# Mutations at a nanobody interface with an antibiotic biosynthesis monooxygenase

The nanobody covered a surface of its target, an antibiotic biosynthesis monooxygenase from Actinomycetota, made up of a helix, a stretch rich in alanine and proline, and a strand. All structures and binding effects described here came from computation rather than experiment.

Target sequence: MHTVIVTLKAQPGKGQVIVDALAASLPDTRAYAGCKLVETYVDEDDPDTIILWEKWDERASQGTYMAWRGTQTPSPELAGALAAAPTFVHYTLKPGV

Starting nanobody: EVQLVESGGGLVQAGGSLRLSCAASGFIDDRDQMYWYRQAPGKEREWVAAIIGKRYRFYADSVKGRFTISRDNSKNTVYLQMNSLKPEDTAVYYCNVDAYDPDDPSYRYWGQGTQVTVSS

Here is the predicted structure of the unmutated complex.
Amino acid sequence: MHTVIVTLKAQPGKGQVIVDALAASLPDTRAYAGCKLVETYVDEDDPDTIILWEKWDERASQGTYMAWRGTQTPSPELAGALAAAPTFVHYTLKPGV
Amino acid sequence: EVQLVESGGGLVQAGGSLRLSCAASGFIDDRDQMYWYRQAPGKEREWVAAIIGKRYRFYADSVKGRFTISRDNSKNTVYLQMNSLKPEDTAVYYCNVDAYDPDDPSYRYWGQGTQVTVSS
Repeated sequence: MHTVIVTLKAQPGKGQVIVDALAASLPDTRAYAGCKLVETYVDEDDPDTIILWEKWDERASQGTYMAWRGTQTPSPELAGALAAAPTFVHYTLKPGV
Repeated sequence: EVQLVESGGGLVQAGGSLRLSCAASGFIDDRDQMYWYRQAPGKEREWVAAIIGKRYRFYADSVKGRFTISRDNSKNTVYLQMNSLKPEDTAVYYCNVDAYDPDDPSYRYWGQGTQVTVSS
């Protein structure tokens, strides 16, 4: 089981636009081979900072998804509301901690 | 492990152009997310441009229309073409890669930076 946290920075006041665009697109992400979970969180102190908490069966599955996603036409609503490129951080689970 | 080396910086007059290169020691491809940042003296590092996959290119508002990010996967290299340079573009420029590597779990790689100085 592999974990990725994706950070999305919205333009000022555009956080809800990001959330709405994700609601439309994330069902396809959840259906992609190897995807186990995708949850969306909004920073309580900054409604324009959004994270995705993703779980994949393995890191290679997420990499394959990213290569495929990169060939697709971007959502104009999502692309237009971002202040910066999304960032991706990969994590190792520490059992028993 | 991926090591990154930026090059192509230098002194240029306002209105001039520079092309920065970021050479990676390890293999990079469309699964990797590649970023350029810059840091002027006394300021926080700021994001400049990114390329994600084949079709997604992002630019900070301050550089949009003047800078172009690209990659050449056959050379393991990311480029930043900087046109119409302004004194405000003076900074150390850093390449950053969120690289896919099945043998090296979760990491972020940074280069050591290349200085760009734009004189008026």

Residues were numbered sequentially along each chain, not by an antibody scheme. In the starting model, the binder's CDR1 loop lay against target Gly63, Pro86 and Phe88, CDR2 ran from target Gly70 to Pro86, and CDR3 met target Arg59 and Ala60. Each mutant carried two mutations in the binder and was compared with the baseline, the best design up to that point.

## CDR3 and the loops beside the target helix

Aspartate 101 to lysine, with arginine 108 to tyrosine, was predicted to bind worse. Asp101 had made no steady contact, and Arg108 had only grazed target Phe88. The mutant had no reliable modelled pose, a result these sparse contacts did not explain.

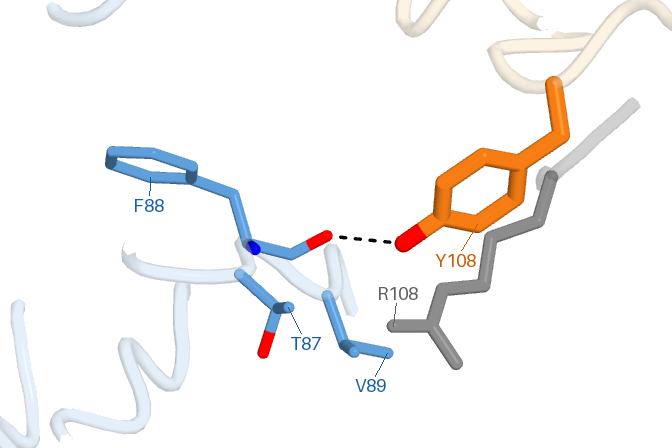
Arginine 108 to tyrosine near target Thr87, Phe88 and Val89, with the old side chain in gray, the new one in orange and target residues in blue. Here and below, any dashes link polar atoms that lie close in one sampled model; some don't hold up in repeat predictions, and the text doesn't count them.

Computed binding went down with aspartate 98 to glutamate and tyrosine 100 to phenylalanine. Asp98 had lain at the fringe of target Arg59, Phe88 and His90, while Tyr100 had rested on target Arg59 and Ala60. The mutant could not be placed with confidence, and the two effects could not be separated.

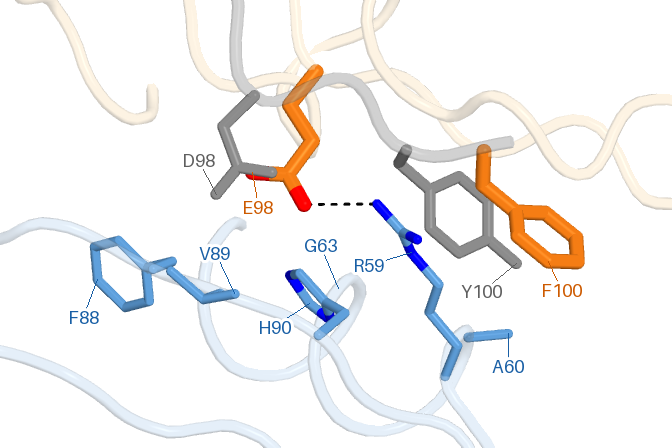
Aspartate 98 to glutamate and tyrosine 100 to phenylalanine near target Arg59, Ala60, Phe88 and His90.

Tyrosine 56 to serine, combined with tyrosine 100 to phenylalanine, also gave weaker predicted binding. No dependable pose emerged. Serine lacked the ring that Tyr56 had laid against target Pro74, which may have cost nonpolar contact.

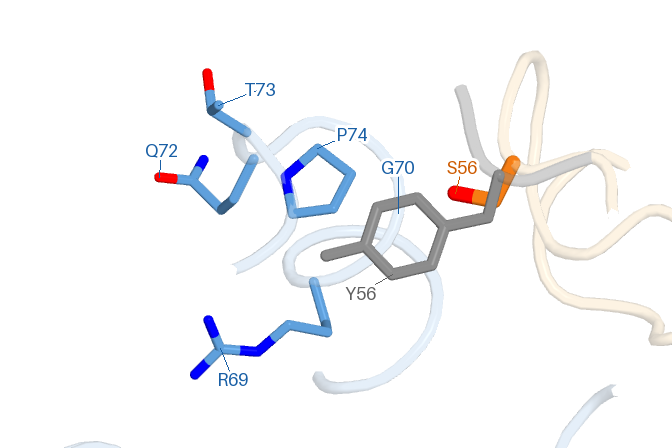
Tyrosine 56 to serine, overlaid on the baseline pose, near target Arg69, Gly70 and Pro74.

Arginine 31 to asparagine and arginine 108 to asparagine were together predicted to be harmful. Arg31 had lain across target Gly63, and Arg108 had brushed target Phe88. Both side chains became shorter and lost their charge, and the binder's position became uncertain.

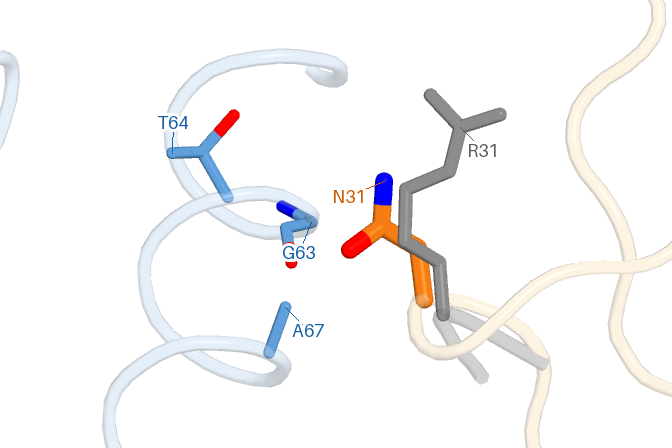
Arginine 31 to asparagine near target Gly63, Thr64 and Ala67.

With arginine 57 to lysine and tyrosine 100 to phenylalanine, predicted binding was much stronger. Lys57 lightly touched target Pro74, where arginine had made no steady contact, and Phe100 kept target Arg59 but left Ala60. Binder Asp30, Gln33 and Trp47 gained target Ala67, Met66 and Ala83, respectively, while binder Ile52 lost target Pro86 and Phe58 lost target Ala85. These scattered changes suggested that the binder had settled differently. Phe100 had also appeared in two weaker mutants, so its effect evidently depended on its partner. This pair became the baseline.

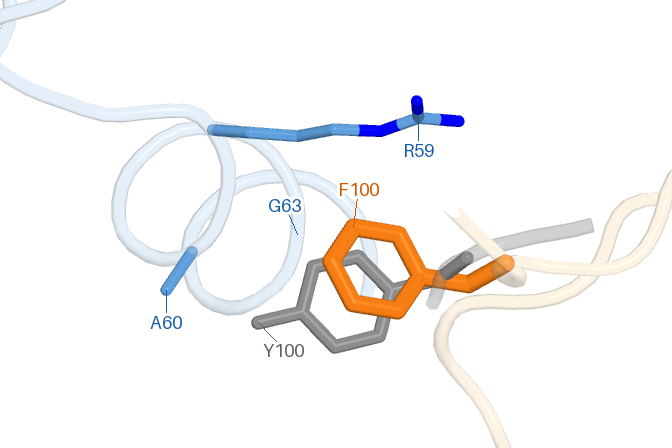
Tyrosine 100 to phenylalanine near target Arg59, Ala60 and Gly63.

## CDR2, CDR1 and the end of the target helix

Isoleucine 52 to phenylalanine, with tyrosine 56 to methionine, left computed binding about the same. Phe52 kept target Phe88 and exchanged Met66 for Ala85 and Pro86. In the baseline, Tyr56 lay along target Arg69, Gly70, Gln72, Thr73 and Pro74, with a backbone hydrogen bond to Gln72; methionine retained only Arg69 and Pro74. A gain at one position may have offset a loss at the other.

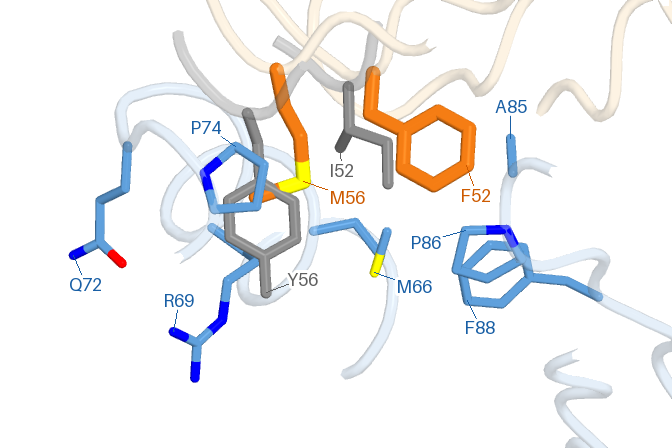
Isoleucine 52 to phenylalanine and tyrosine 56 to methionine near target Met66, Arg69, Pro74, Pro86 and Phe88.

The mutant joining arginine 31 to isoleucine with isoleucine 52 to phenylalanine was predicted to bind much worse. The original residues had covered target Gly63, Met66 and Phe88, and no reliable pose remained. Since Phe52 had just been accommodated, suspicion fell on the short, branched side chain at position 31.

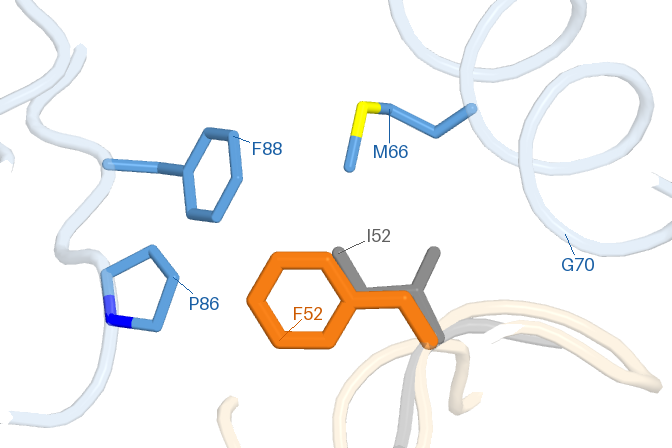
Isoleucine 52 to phenylalanine, overlaid on the baseline pose, near target Met66, Pro86 and Phe88.

Aspartate 30 to glutamate and arginine 31 to lysine sent computed binding sharply down. Both preserved charge, yet the contacts with target Ala67 and Gly63 gave way to an uncertain pose. Side-chain length and shape probably mattered against these small helix residues.

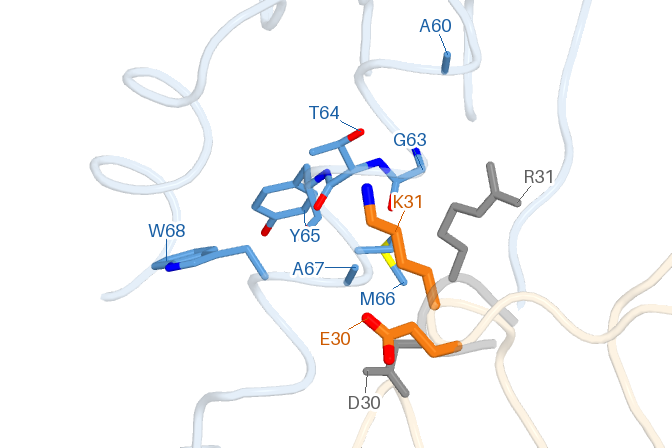
Aspartate 30 to glutamate and arginine 31 to lysine, overlaid on the baseline pose, near target Gly63, Thr64 and Ala67.

Arginine 55 to aspartate, with tyrosine 107 to arginine, was predicted to be harmless but brought no gain. Asp55 no longer rested on target Thr71 but kept the backbone hydrogen bond to Gly70, which needs no particular side chain. Position 107 lost its faint contacts with target Arg59, Phe88 and His90. Binder Tyr56 also lost its bond to target Gln72, suggesting that this bond was dispensable here.

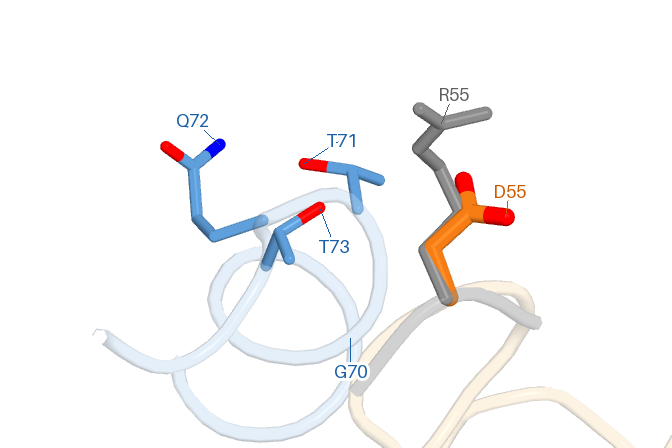
Arginine 55 to aspartate near target Gly70, Thr71 and Gln72.

Predicted binding was much weaker for tyrosine 56 to leucine with arginine 108 to serine. The mutant had no well-defined pose. Arg108 had only skimmed target Thr87 and Phe88, so the broad contact of Tyr56, from target Arg69 to Pro74, seemed the likelier loss.

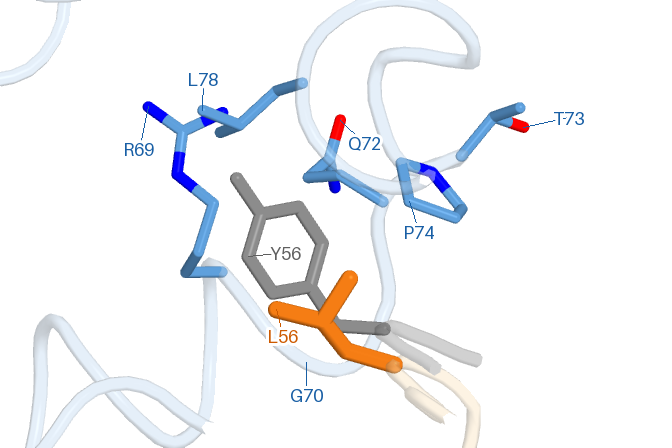
Tyrosine 56 to leucine near target Arg69, Gly70, Thr73 and Pro74.

Tyrosine 56 to serine and phenylalanine 100 to alanine were predicted to be very harmful in combination. They removed the rings that had lain on target Arg69 to Pro74 and on target Arg59, and the binder could no longer be positioned reliably. Such small replacements presumably left both ends of the helix poorly covered.

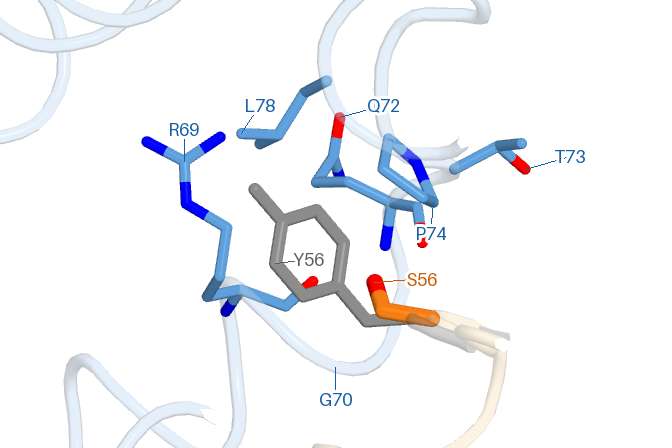
Tyrosine 56 to serine, overlaid on the baseline pose, near target Arg69, Gln72 and Pro74.

## The target strand

Computed binding hardly moved with aspartate 98 to arginine and proline 102 to glutamine. Arg98 reached target Thr87, where aspartate had only grazed Phe88, and Gln102 sat more closely on target Arg59 than proline had. Binder Gln33 and Phe100 gained hydrogen bonds to target Phe88 and Arg59, respectively, while Tyr56 packed less fully. The added contacts brought no predicted advantage, and the baseline was kept.

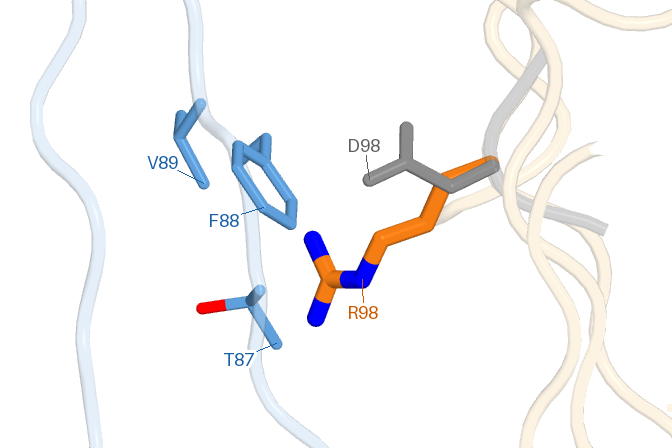
Aspartate 98 to arginine near target Thr87, Phe88 and Val89.

Isoleucine 52 to phenylalanine, together with serine 106 to asparagine, was predicted to bind better. The larger Phe52 kept target Met66 and Phe88 and added Pro86, a nonpolar cluster suited to an aromatic ring. Serine 106 had made no steady contact, whereas asparagine lay against target Val89 and His90 and hydrogen-bonded to the His90 backbone. Either mutation or both may have contributed, and both entered the baseline.

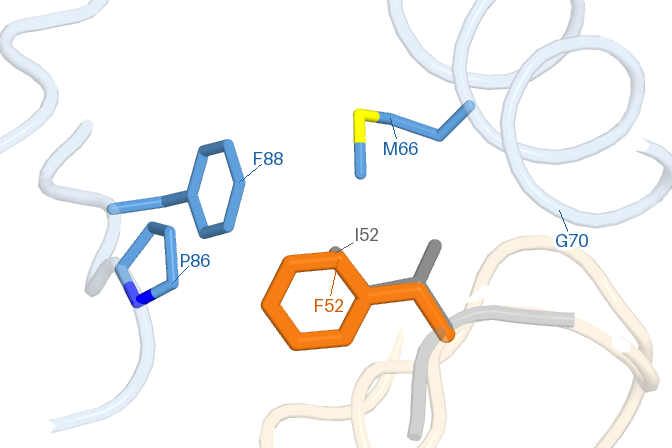
Isoleucine 52 to phenylalanine near target Met66, Pro86 and Phe88.

## The target's proline-rich stretch and its flanks

For arginine 31 to leucine with tyrosine 56 to leucine, computed binding went down steeply. The original side chains had covered target Gly63 and the segment from Arg69 to Pro74. No trustworthy pose was found, suggesting that nonpolar character alone could not replace at least one of them.

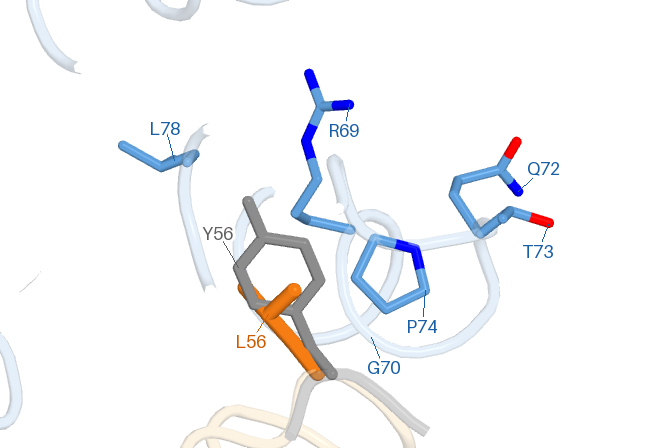
Tyrosine 56 to leucine near target Arg69, Gly70, Gln72 and Pro74.

Arginine 55 to phenylalanine and tyrosine 56 to leucine gave weaker predicted binding. Phe55 preserved the backbone bond to target Gly70 and the contact with Thr71, but Leu56 held only target Pro74. Binder Lys54 also lost its backbone bond to target Gly70, while Phe52 and Phe58 gained target Ala85. CDR2 appeared to have shifted, plausibly for want of the tyrosine ring.

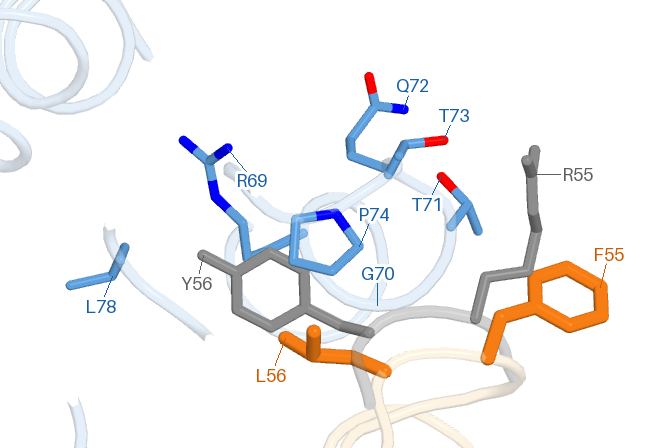
Arginine 55 to phenylalanine and tyrosine 56 to leucine near target Gly70, Thr71 and Pro74.

The mutant carrying tyrosine 56 to threonine and proline 105 to aspartate was predicted to bind worse. Thr56 made only glancing contact with the segment that tyrosine had covered, and Asp105 lost the proline's contact with target His90. Binder Lys54 again lost its bond to target Gly70, so the interface seemed to have loosened at two separate places.

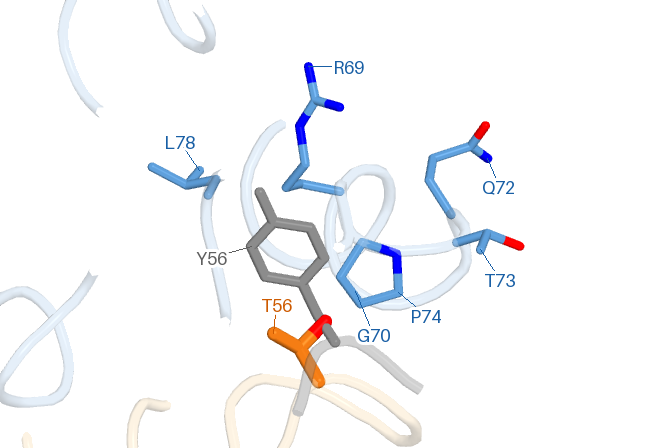
Tyrosine 56 to threonine near target Arg69, Gly70, Gln72 and Pro74.

Phenylalanine 58 to leucine, with proline 102 to serine, was predicted to be helpful. Leu58 gave up target Leu78 but kept Pro74, Ala79, Leu82 and Pro86, and Ser102, like the proline, scarcely reached target Arg59. A backbone hydrogen bond to target Arg59 passed from binder Asp101 to Phe100. The contacts did not clearly explain the gain, although leucine may have fitted the nonpolar patch more easily, or serine may have relaxed CDR3. Both mutations were carried forward.

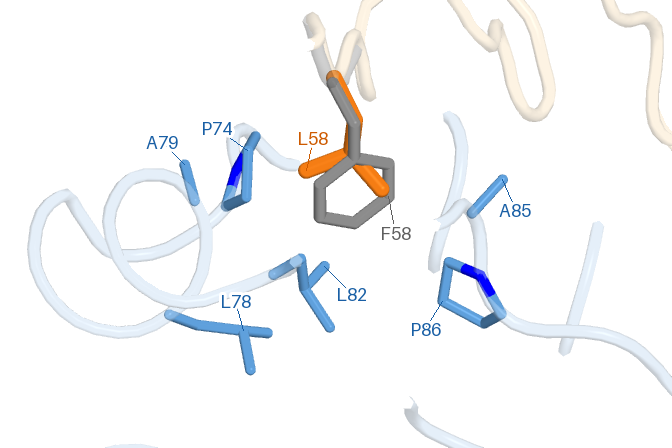
Phenylalanine 58 to leucine near target Pro74, Leu78, Ala79, Leu82 and Pro86.

With glutamine 33 to lysine and tyrosine 56 to methionine, the binder was predicted to bind much worse. Lys33 still lay on target Met66 and Phe88. Met56 kept target Arg69 and Pro74 but lost Thr73, and its backbone bond moved from Gln72 to Gly70. Binder Leu58, Pro105 and Asn106 lost target Pro86, His90 and Val89, respectively, despite some new contacts nearby. As Met56 had been tolerated once, placing a charge against nonpolar residues at position 33 was a plausible cause, though not an isolated one.

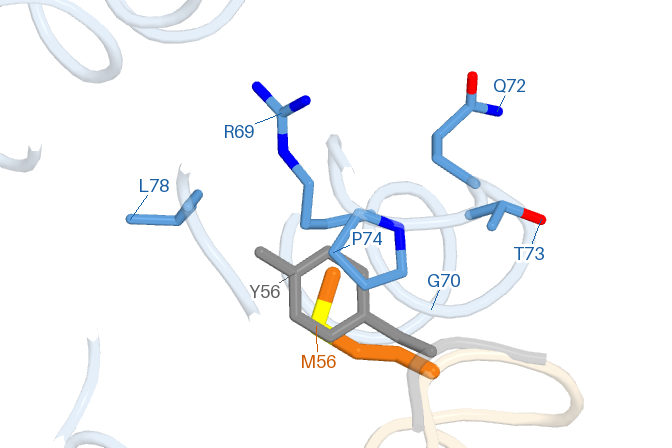
Tyrosine 56 to methionine near target Arg69, Gly70, Thr73 and Pro74.

Tyrosine 56 to threonine and asparagine 106 to tyrosine made predicted binding far weaker. The mutant lacked both the ring against target Arg69 to Pro74 and the small amide beside target Val89 and His90, and its pose was uncertain. Thr56 had retained a pose with another partner, so bulk at position 106 may have added to the damage.

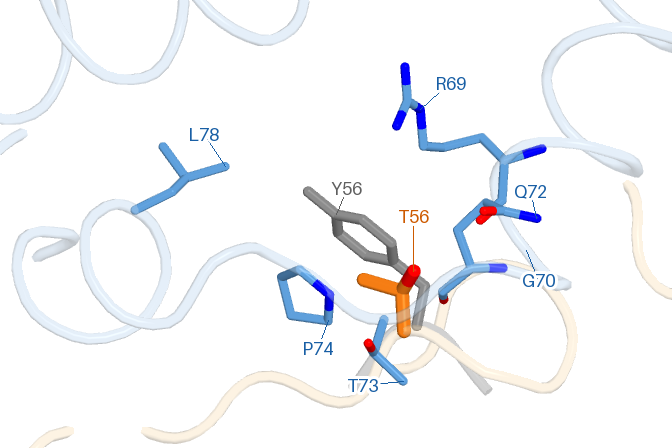
Tyrosine 56 to threonine, overlaid on the baseline pose, near target Arg69, Thr73 and Pro74.

## The interface as a whole

The best design combined isoleucine 52 to phenylalanine, arginine 57 to lysine, phenylalanine 58 to leucine, tyrosine 100 to phenylalanine, proline 102 to serine and serine 106 to asparagine. It was predicted to bind far better than the starting nanobody, with a confidently modelled interface.

Best design: EVQLVESGGGLVQAGGSLRLSCAASGFIDDRDQMYWYRQAPGKEREWVAAIFGKRYKLYADSVKGRFTISRDNSKNTVYLQMNSLKPEDTAVYYCNVDAFDSDDPNYRYWGQGTQVTVSS

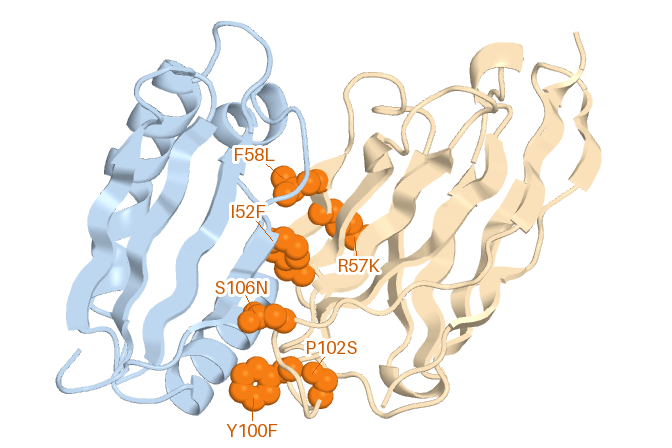
The complex of the best design, with the target in pale blue, the binder in pale orange and side chains that differ from the start as orange spheres.

The predictions favored broad coverage of the end of the target helix, with binder Tyr56 spanning target Arg69 to Pro74 and the backbone of binder residues 54 and 55 bonding to target Gly70. The side chain at position 55 appeared more flexible in its requirements. Nonpolar residues suited the neighboring surface: binder Phe52 on target Pro86 and Phe88, Leu58 among target Pro74, Ala79, Leu82 and Pro86, and framework Trp47 on target Ala83 to Ala85.

Along the helix, the favored arrangement put binder Asp30 on target Ala67, Arg31 on target Gly63, neutral Gln33 on target Met66 and Phe88, and an aromatic ring at position 100 on target Arg59. At the strand, it paired binder Pro105 with a compact hydrogen-bonding residue, Asn106, against target His90.

Because mutations came in pairs, individual preferences remained inferences. The predictions argued most consistently against replacing binder Arg31, even with lysine, or giving up the Tyr56 ring, and more tentatively against a positive charge at binder position 33 or a bulky residue at 106.